Target, large ribosomal subunit protein eL27: MGKFMKPGKVVLVLAGRYAGRKGVIVKNIDDGTSDRPYSHALVAGIDRYPRKVTARMGKKKVAKRSKIKSFVKVYNYNHLMPTRYSVDIPLDKTVVNKDVFRDPALKRKARREAKVKFEERYKTGKNKWFFQKLRL

Starting antibody Fv, numbered sequentially along each chain: VH: QVQLVQSGAEVKKPGSSVKVSCKASGGIFLLSFIHWVRQAPGQGLEWIGRILPLFDSTNYNQKFKGRATITADKSTSTAYMELSSLRSEDTAVYYCARLDQRGFGIFAYWGQGTLVTVSS VL: QIQLTQSPSSLSASVGDRVTITCSASSSVGSVYWYQQKPGKAPKAWIYYTKNLASGVPSRFSGSGSGTDYTLTISSLQPEDFATYYCQQNYSFPYTFGGGTKVEIK

All structures and effects described here were computed from predicted models of the binding interface, not measured.

## Round 1: VH Q101M

VH Q101M, in CDR-H3, was predicted to diminish binding relative to the starting design. The glutamine had only grazed target Ala15 and Gly16. The methionine variant could not be placed reliably on the target, so its contacts offered no explanation, and the starting design remained the incumbent.

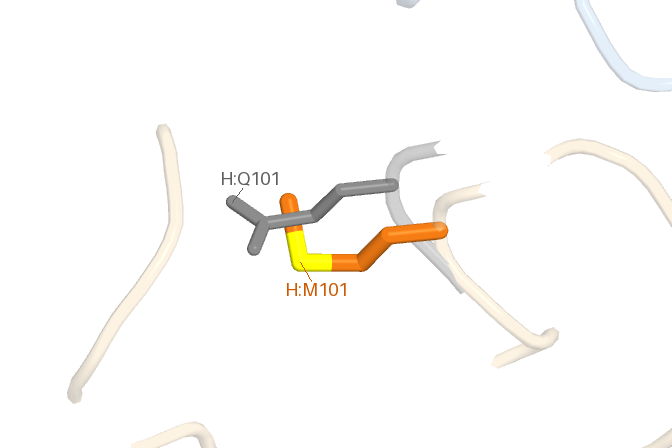
VH Q101M, with the old side chain in gray and the new in orange; target residues, blue in close-ups, were too distant to be drawn. Only one of the repeated predictions is pictured each time, with dashes for its possible hydrogen bonds; the discussion ignores those that don't recur across predictions.

## Round 2: VH L31I and G105S

Together, VH L31I and G105S gave a much higher predicted affinity. In CDR-H1, Ile31 kept the leucine's hydrophobic contacts with target Leu12, Ala19 and Leu136, but not with Gly20. In CDR-H3, Gly105 had only brushed target Asn76 and His79, whereas serine hydrogen-bonded to target Asn78 and, through its backbone, to His79. VL Asn90 also gained a hydrogen bond to target Asn78. This round could not divide the credit between the substitutions, and both were carried forward.

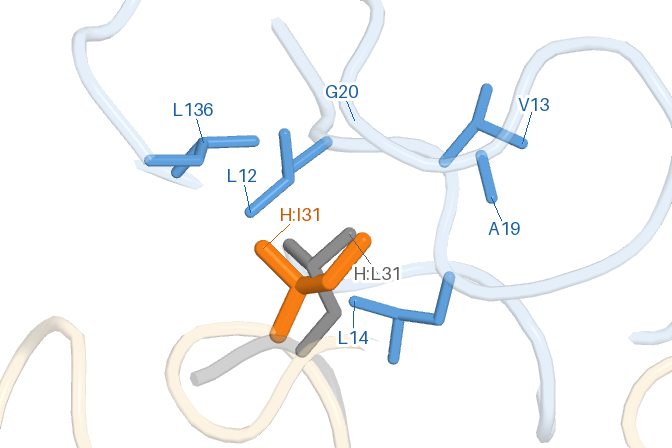
VH L31I among target Leu12, Val13, Leu14, Ala19, Gly20 and Leu136.

## Round 3: VL S31Y

With VL S31Y, in CDR-L1, predicted affinity was lower than the incumbent's. A main-chain hydrogen bond with target Pro37 gave way to ring packing against target Tyr38. VH Ser105 gained a hydrogen bond to target His79, but it and VL Asn90 lost bonds to target Asn78, and VH Phe33 came off target Met81. Accommodating the ring may have disturbed the wider interface.

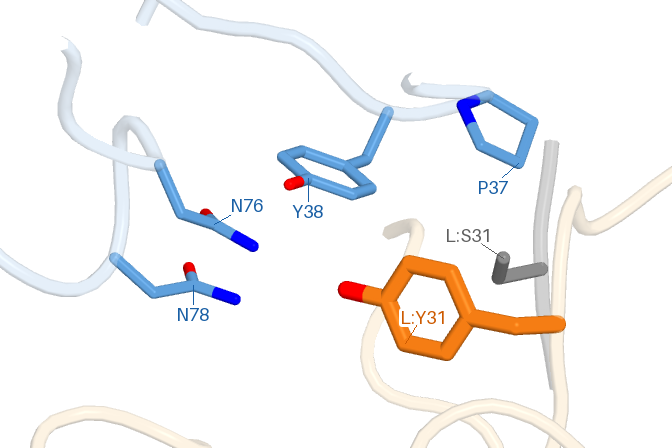
VL S31Y with target Pro37, Tyr38, Asn76 and Asn78.

## Round 4: VL Y49H

The CDR-L2 substitution VL Y49H was predicted to diminish binding sharply. Tyrosine had rested against target Tyr38 and hydrogen-bonded to target Asn76. Histidine kept only the packing, probably because it lacked the reach of the phenolic hydroxyl. The Fv also shifted on the target, and VH Ser105 lost its bond to target Asn78.

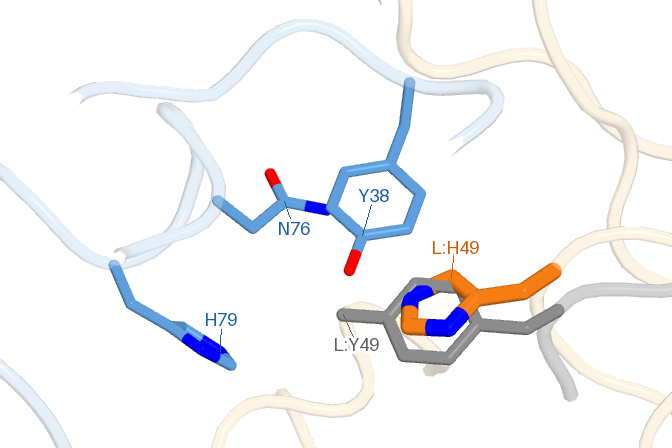
VL Y49H beside target Tyr38, Asn76 and His79.

## Round 5: VL Y49S

Predicted affinity was far lower with VL Y49S. Serine held no lasting contact with the target, giving up both Tyr38 and Asn76. Taken with the histidine result, this suggested that the position needed both an aromatic ring and a hydroxyl at its far end.

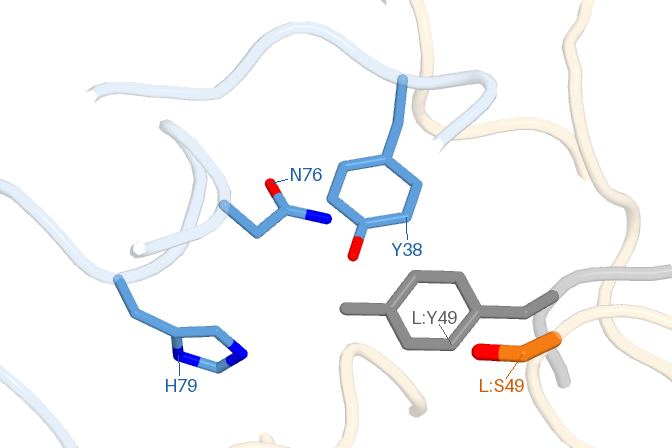
VL Y49S beside target Tyr38, Asn76 and His79.

## Round 6: VH D100L

VH D100L, in CDR-H3, lowered predicted affinity greatly. The aspartate had made only glancing contact with target Ala15 and His79, and the leucine variant had no dependable binding orientation. Aspartate may have supported the loop's shape, but the contacts did not establish a cause.

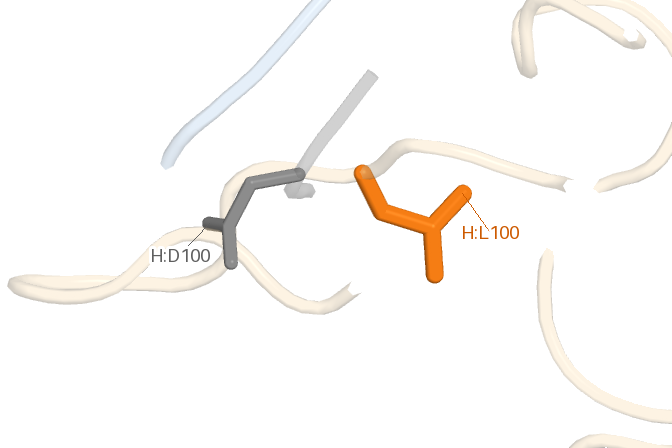
VH D100L, with no target residue near enough to be drawn.

## Round 7: VL G30N

In CDR-L1, VL G30N was predicted to diminish binding. Where glycine had skimmed target Pro37, asparagine lay against target Asp31 and hydrogen-bonded to target Ser39 and the Asp30 backbone. However, VH Ser105 traded its bonds to target Asn78 and His79 for a bond to Asn76, and the VL Asn90 backbone let go of target Asn78. The new contacts apparently did not repay those losses.

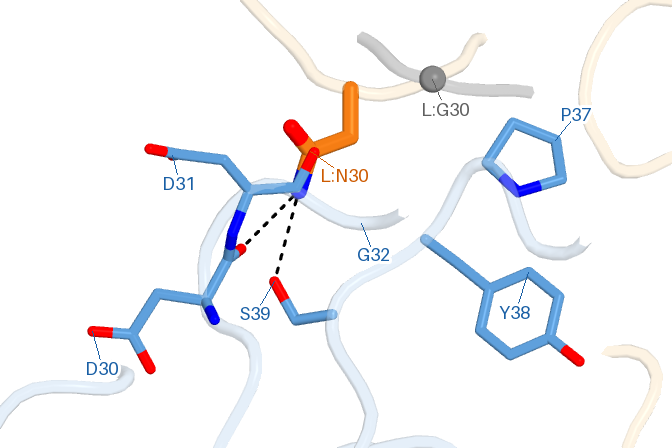
VL G30N with target Asp30, Asp31, Gly32, Pro37, Tyr38 and Ser39.

## Round 8: VL Y33L

VL Y33L, also in CDR-L1, had lower predicted affinity than the incumbent. The tyrosine had scarcely reached target Asn76, and leucine made no persistent target contact. VL Asn90 lost a hydrogen bond to target Asn78, so the ring may have helped position neighboring side chains.

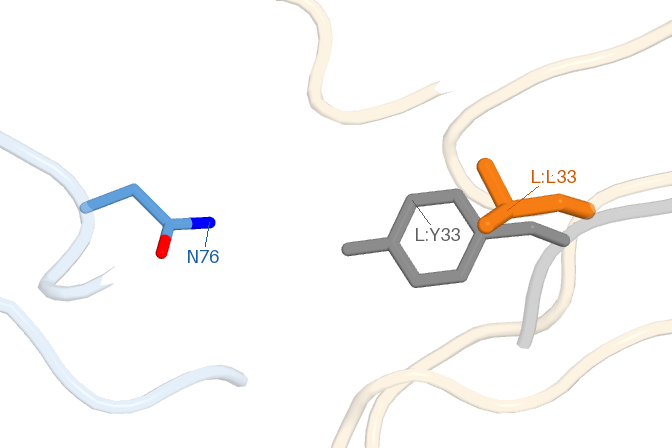
VL Y33L near target Asn76.

## Round 9: VL F93L

VL F93L, in CDR-L3, was predicted to boost binding. Phenylalanine had leaned on target Met1, while the smaller leucine had no stable partner on the target. The contacts did not explain the gain, though they suggested that packing on Met1 was dispensable. This variant became the incumbent.

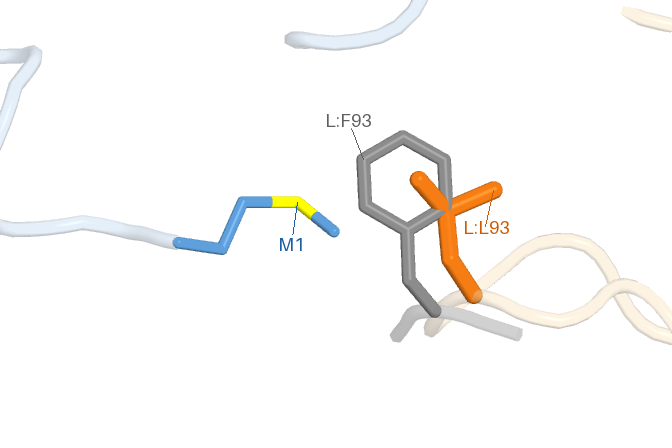
VL F93L near target Met1.

## Round 10: VL G30M and N90L

Pairing VL G30M with VL N90L left predicted affinity essentially unchanged. Methionine spread across target Asp31, Pro37, Tyr38 and Ser39, where glycine had hardly met Pro37. In CDR-L3, Leu90 kept the backbone hydrogen bond to target Asn78 but could not replace the amide's bond, and VH Leu99 lost its packing on target His79. Gains and losses may have cancelled, and neither substitution was kept.

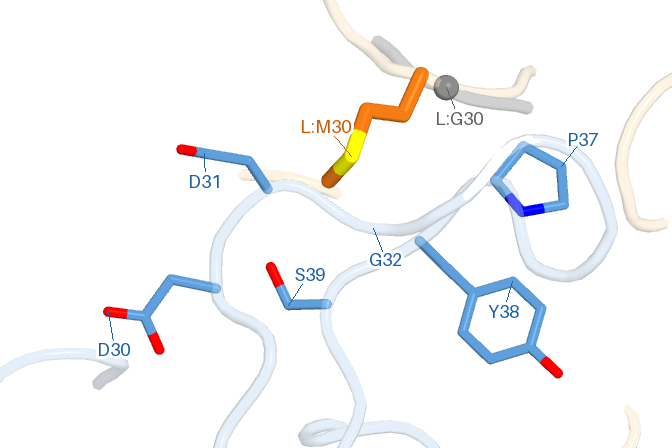
VL G30M with target Asp30, Asp31, Gly32, Pro37, Tyr38 and Ser39.

## Round 11: VH I31L

The reversion VH I31L was predicted to diminish binding substantially. Leucine retained target Leu12, Ala19 and Leu136 and regained Gly20, yet target His79 lost both packing from VH Leu99 and a hydrogen bond from the VH Gly103 backbone. This isolated a contribution from Ile31, whose β-branched shape perhaps seated CDR-H1 in a way that suited CDR-H3.

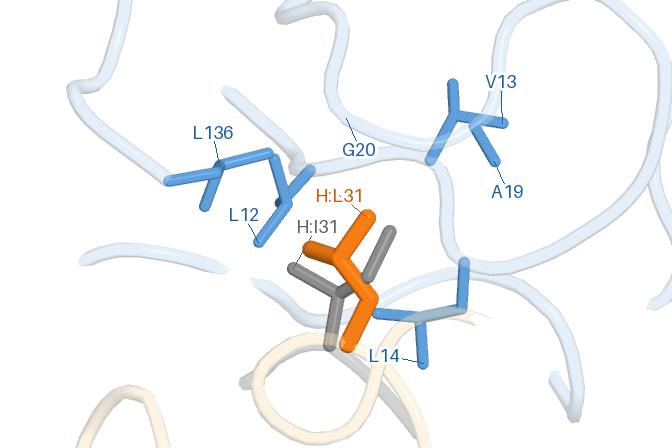
VH I31L among target Leu12, Val13, Leu14, Ala19, Gly20 and Leu136.

## Round 12: VH F33L

Predicted affinity held about level with VH F33L, in CDR-H1. The ring had packed against target Leu14 and Met81, whereas leucine only brushed those residues and Asn78. VH Ile31 picked up contact with target Gly20, possibly compensating. The incumbent kept its phenylalanine.

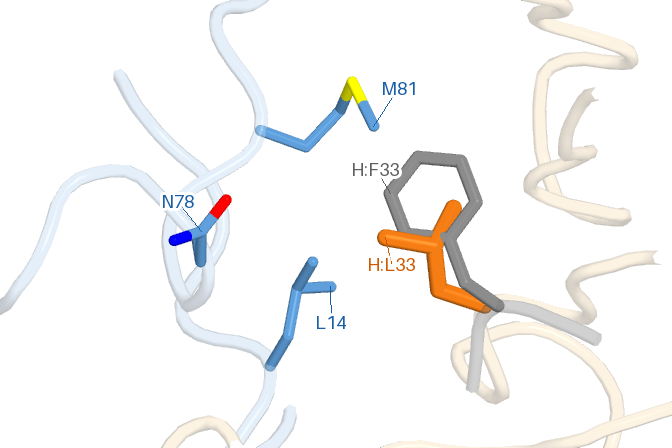
VH F33L with target Leu14, Asn78 and Met81.

## Round 13: VL N90R

VL N90R lowered predicted affinity. Arginine preserved asparagine's hydrogen bonding to target Asn78 and added packing there, while VL Ser31 gained bonds to the target Pro37 backbone and VL Tyr91 bonded to target Asp31. However, VH Leu99 and Gly103 lost their hold on target His79, which may have mattered more than the additions.

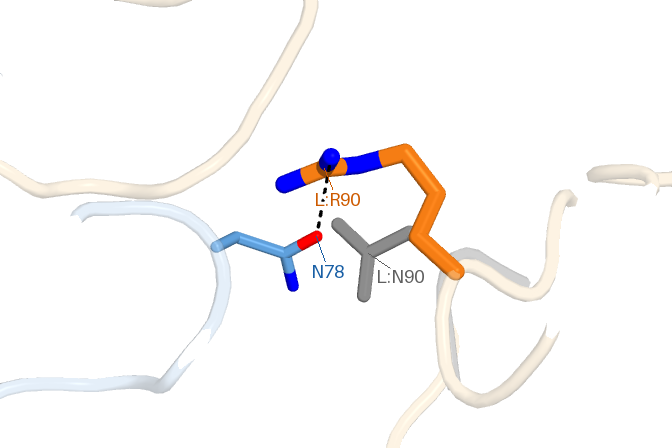
VL N90R next to target Asn78.

## Round 14: VH Q101T and VL S31Y

The combination of VH Q101T and VL S31Y was predicted to diminish binding markedly. Threonine maintained glutamine's main-chain hydrogen bond with target Gly16. The tyrosine replaced a faint contact at target Pro37 with packing on Tyr38 and a bond to Asn76, while VL Asn90 lost a bond to target Asn78. That loss echoed round 3, but the threonine's share of the decline was not isolated.

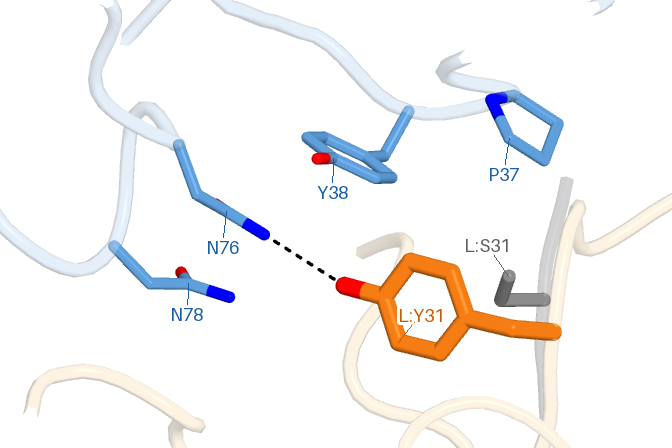
VL S31Y with target Pro37, Tyr38, Asn76 and Asn78.

## Round 15: VH D100L and VL Y49R

With VH D100L and VL Y49R, predicted affinity was much lower. In the incumbent, the aspartate had lightly touched target Ala15 and His79, and the tyrosine had engaged target Tyr38 and Asn76. The variant gave no trustworthy arrangement to compare. Both positions had already proved sensitive, and arginine's own effect could not be separated.

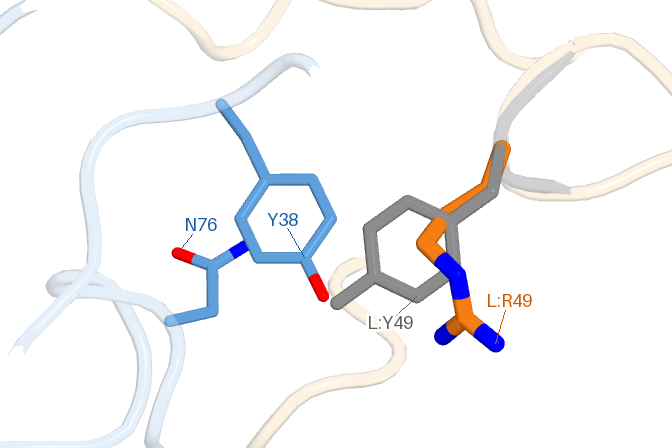
VL Y49R laid onto the incumbent's pose, with target Tyr38 and Asn76.

## Round 16: VL Y95W

Predicted affinity was higher with VL Y95W, in CDR-L3. Tyrosine had hydrogen-bonded to target Asn78, and tryptophan packed against it instead. Since that asparagine had other polar partners in the Fv, a broad indole surface may have been worth more than the hydroxyl. The substitution joined the incumbent.

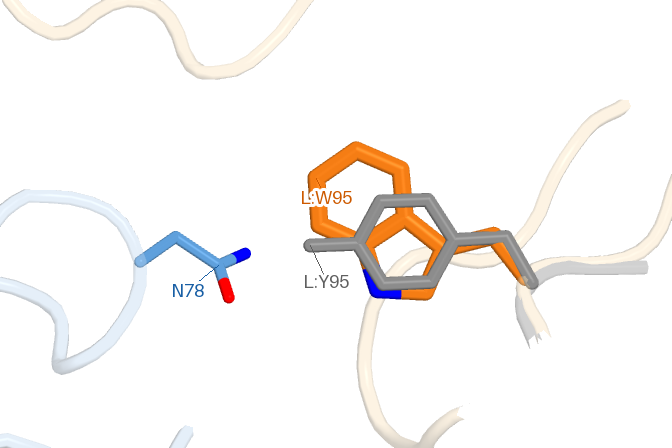
VL Y95W next to target Asn78.

## Round 17: VH L99D

VH L99D, in CDR-H3, was predicted to diminish binding severely. Leucine had sat against target His79, whereas aspartate formed no sustained target contact. VH Phe33 also left target Met81, and VH Ser105 lost its bond to target Asn78. A short, charged side chain was probably costly to bury in place of a nonpolar one, and the incumbent stood.

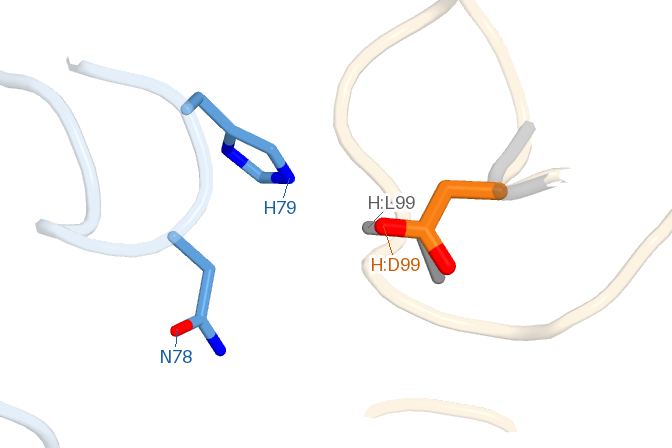
VH L99D with target Asn78 and His79.

## The final design

The best design carried VH L31I and G105S with VL F93L and Y95W. Its predicted affinity was far higher than the starting design's, and its interface was modelled with confidence.

Final sequence: VH: QVQLVQSGAEVKKPGSSVKVSCKASGGIFLISFIHWVRQAPGQGLEWIGRILPLFDSTNYNQKFKGRATITADKSTSTAYMELSSLRSEDTAVYYCARLDQRGFSIFAYWGQGTLVTVSS VL: QIQLTQSPSSLSASVGDRVTITCSASSSVGSVYWYQQKPGKAPKAWIYYTKNLASGVPSRFSGSGSGTDYTLTISSLQPEDFATYYCQQNYSLPWTFGGGTKVEIK

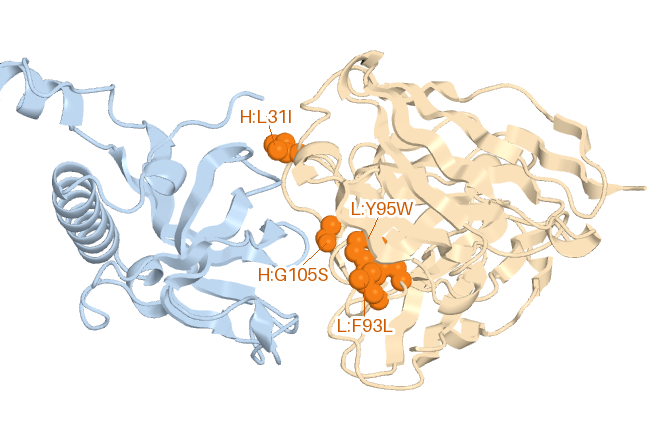
The whole final complex, with the target in pale blue, the Fv in pale orange and side chains that differ from the start as orange spheres.

## What eL27 wanted from a binder

The predictions favored nonpolar VH side chains over the target's hydrophobic surface. VH Ile28, Leu30 and Ile31 met target Leu136, with Ile31 also covering target Leu12 and Ala19. VH Phe33 and Leu52 covered target Leu14 and Met81, and VH Phe55 reached target Met81 and Thr83. Isoleucine was strongly preferred to leucine at VH 31, whereas VH 33 tolerated leucine.

Around target Asn78 and His79, the models favored compact hydrogen-bonding groups, VH Ser105 and VL Asn90, alongside packing from VH Leu99 and VL Trp95. VL 49 did best as tyrosine, spanning target Tyr38 and Asn76. They also favored leucine at VL 93 and keeping VL Tyr33, VH Asp100 and VH Gln101, whose backbone bonded to target Gly16.

The predictions argued against aspartate at VH 99, shorter side chains at VL 49, tyrosine at VL 31 and arginine at VL 90. Extra contacts around target Asp31 and Pro37 to Ser39 brought no predicted benefit when they came with losses at Asn78 or His79.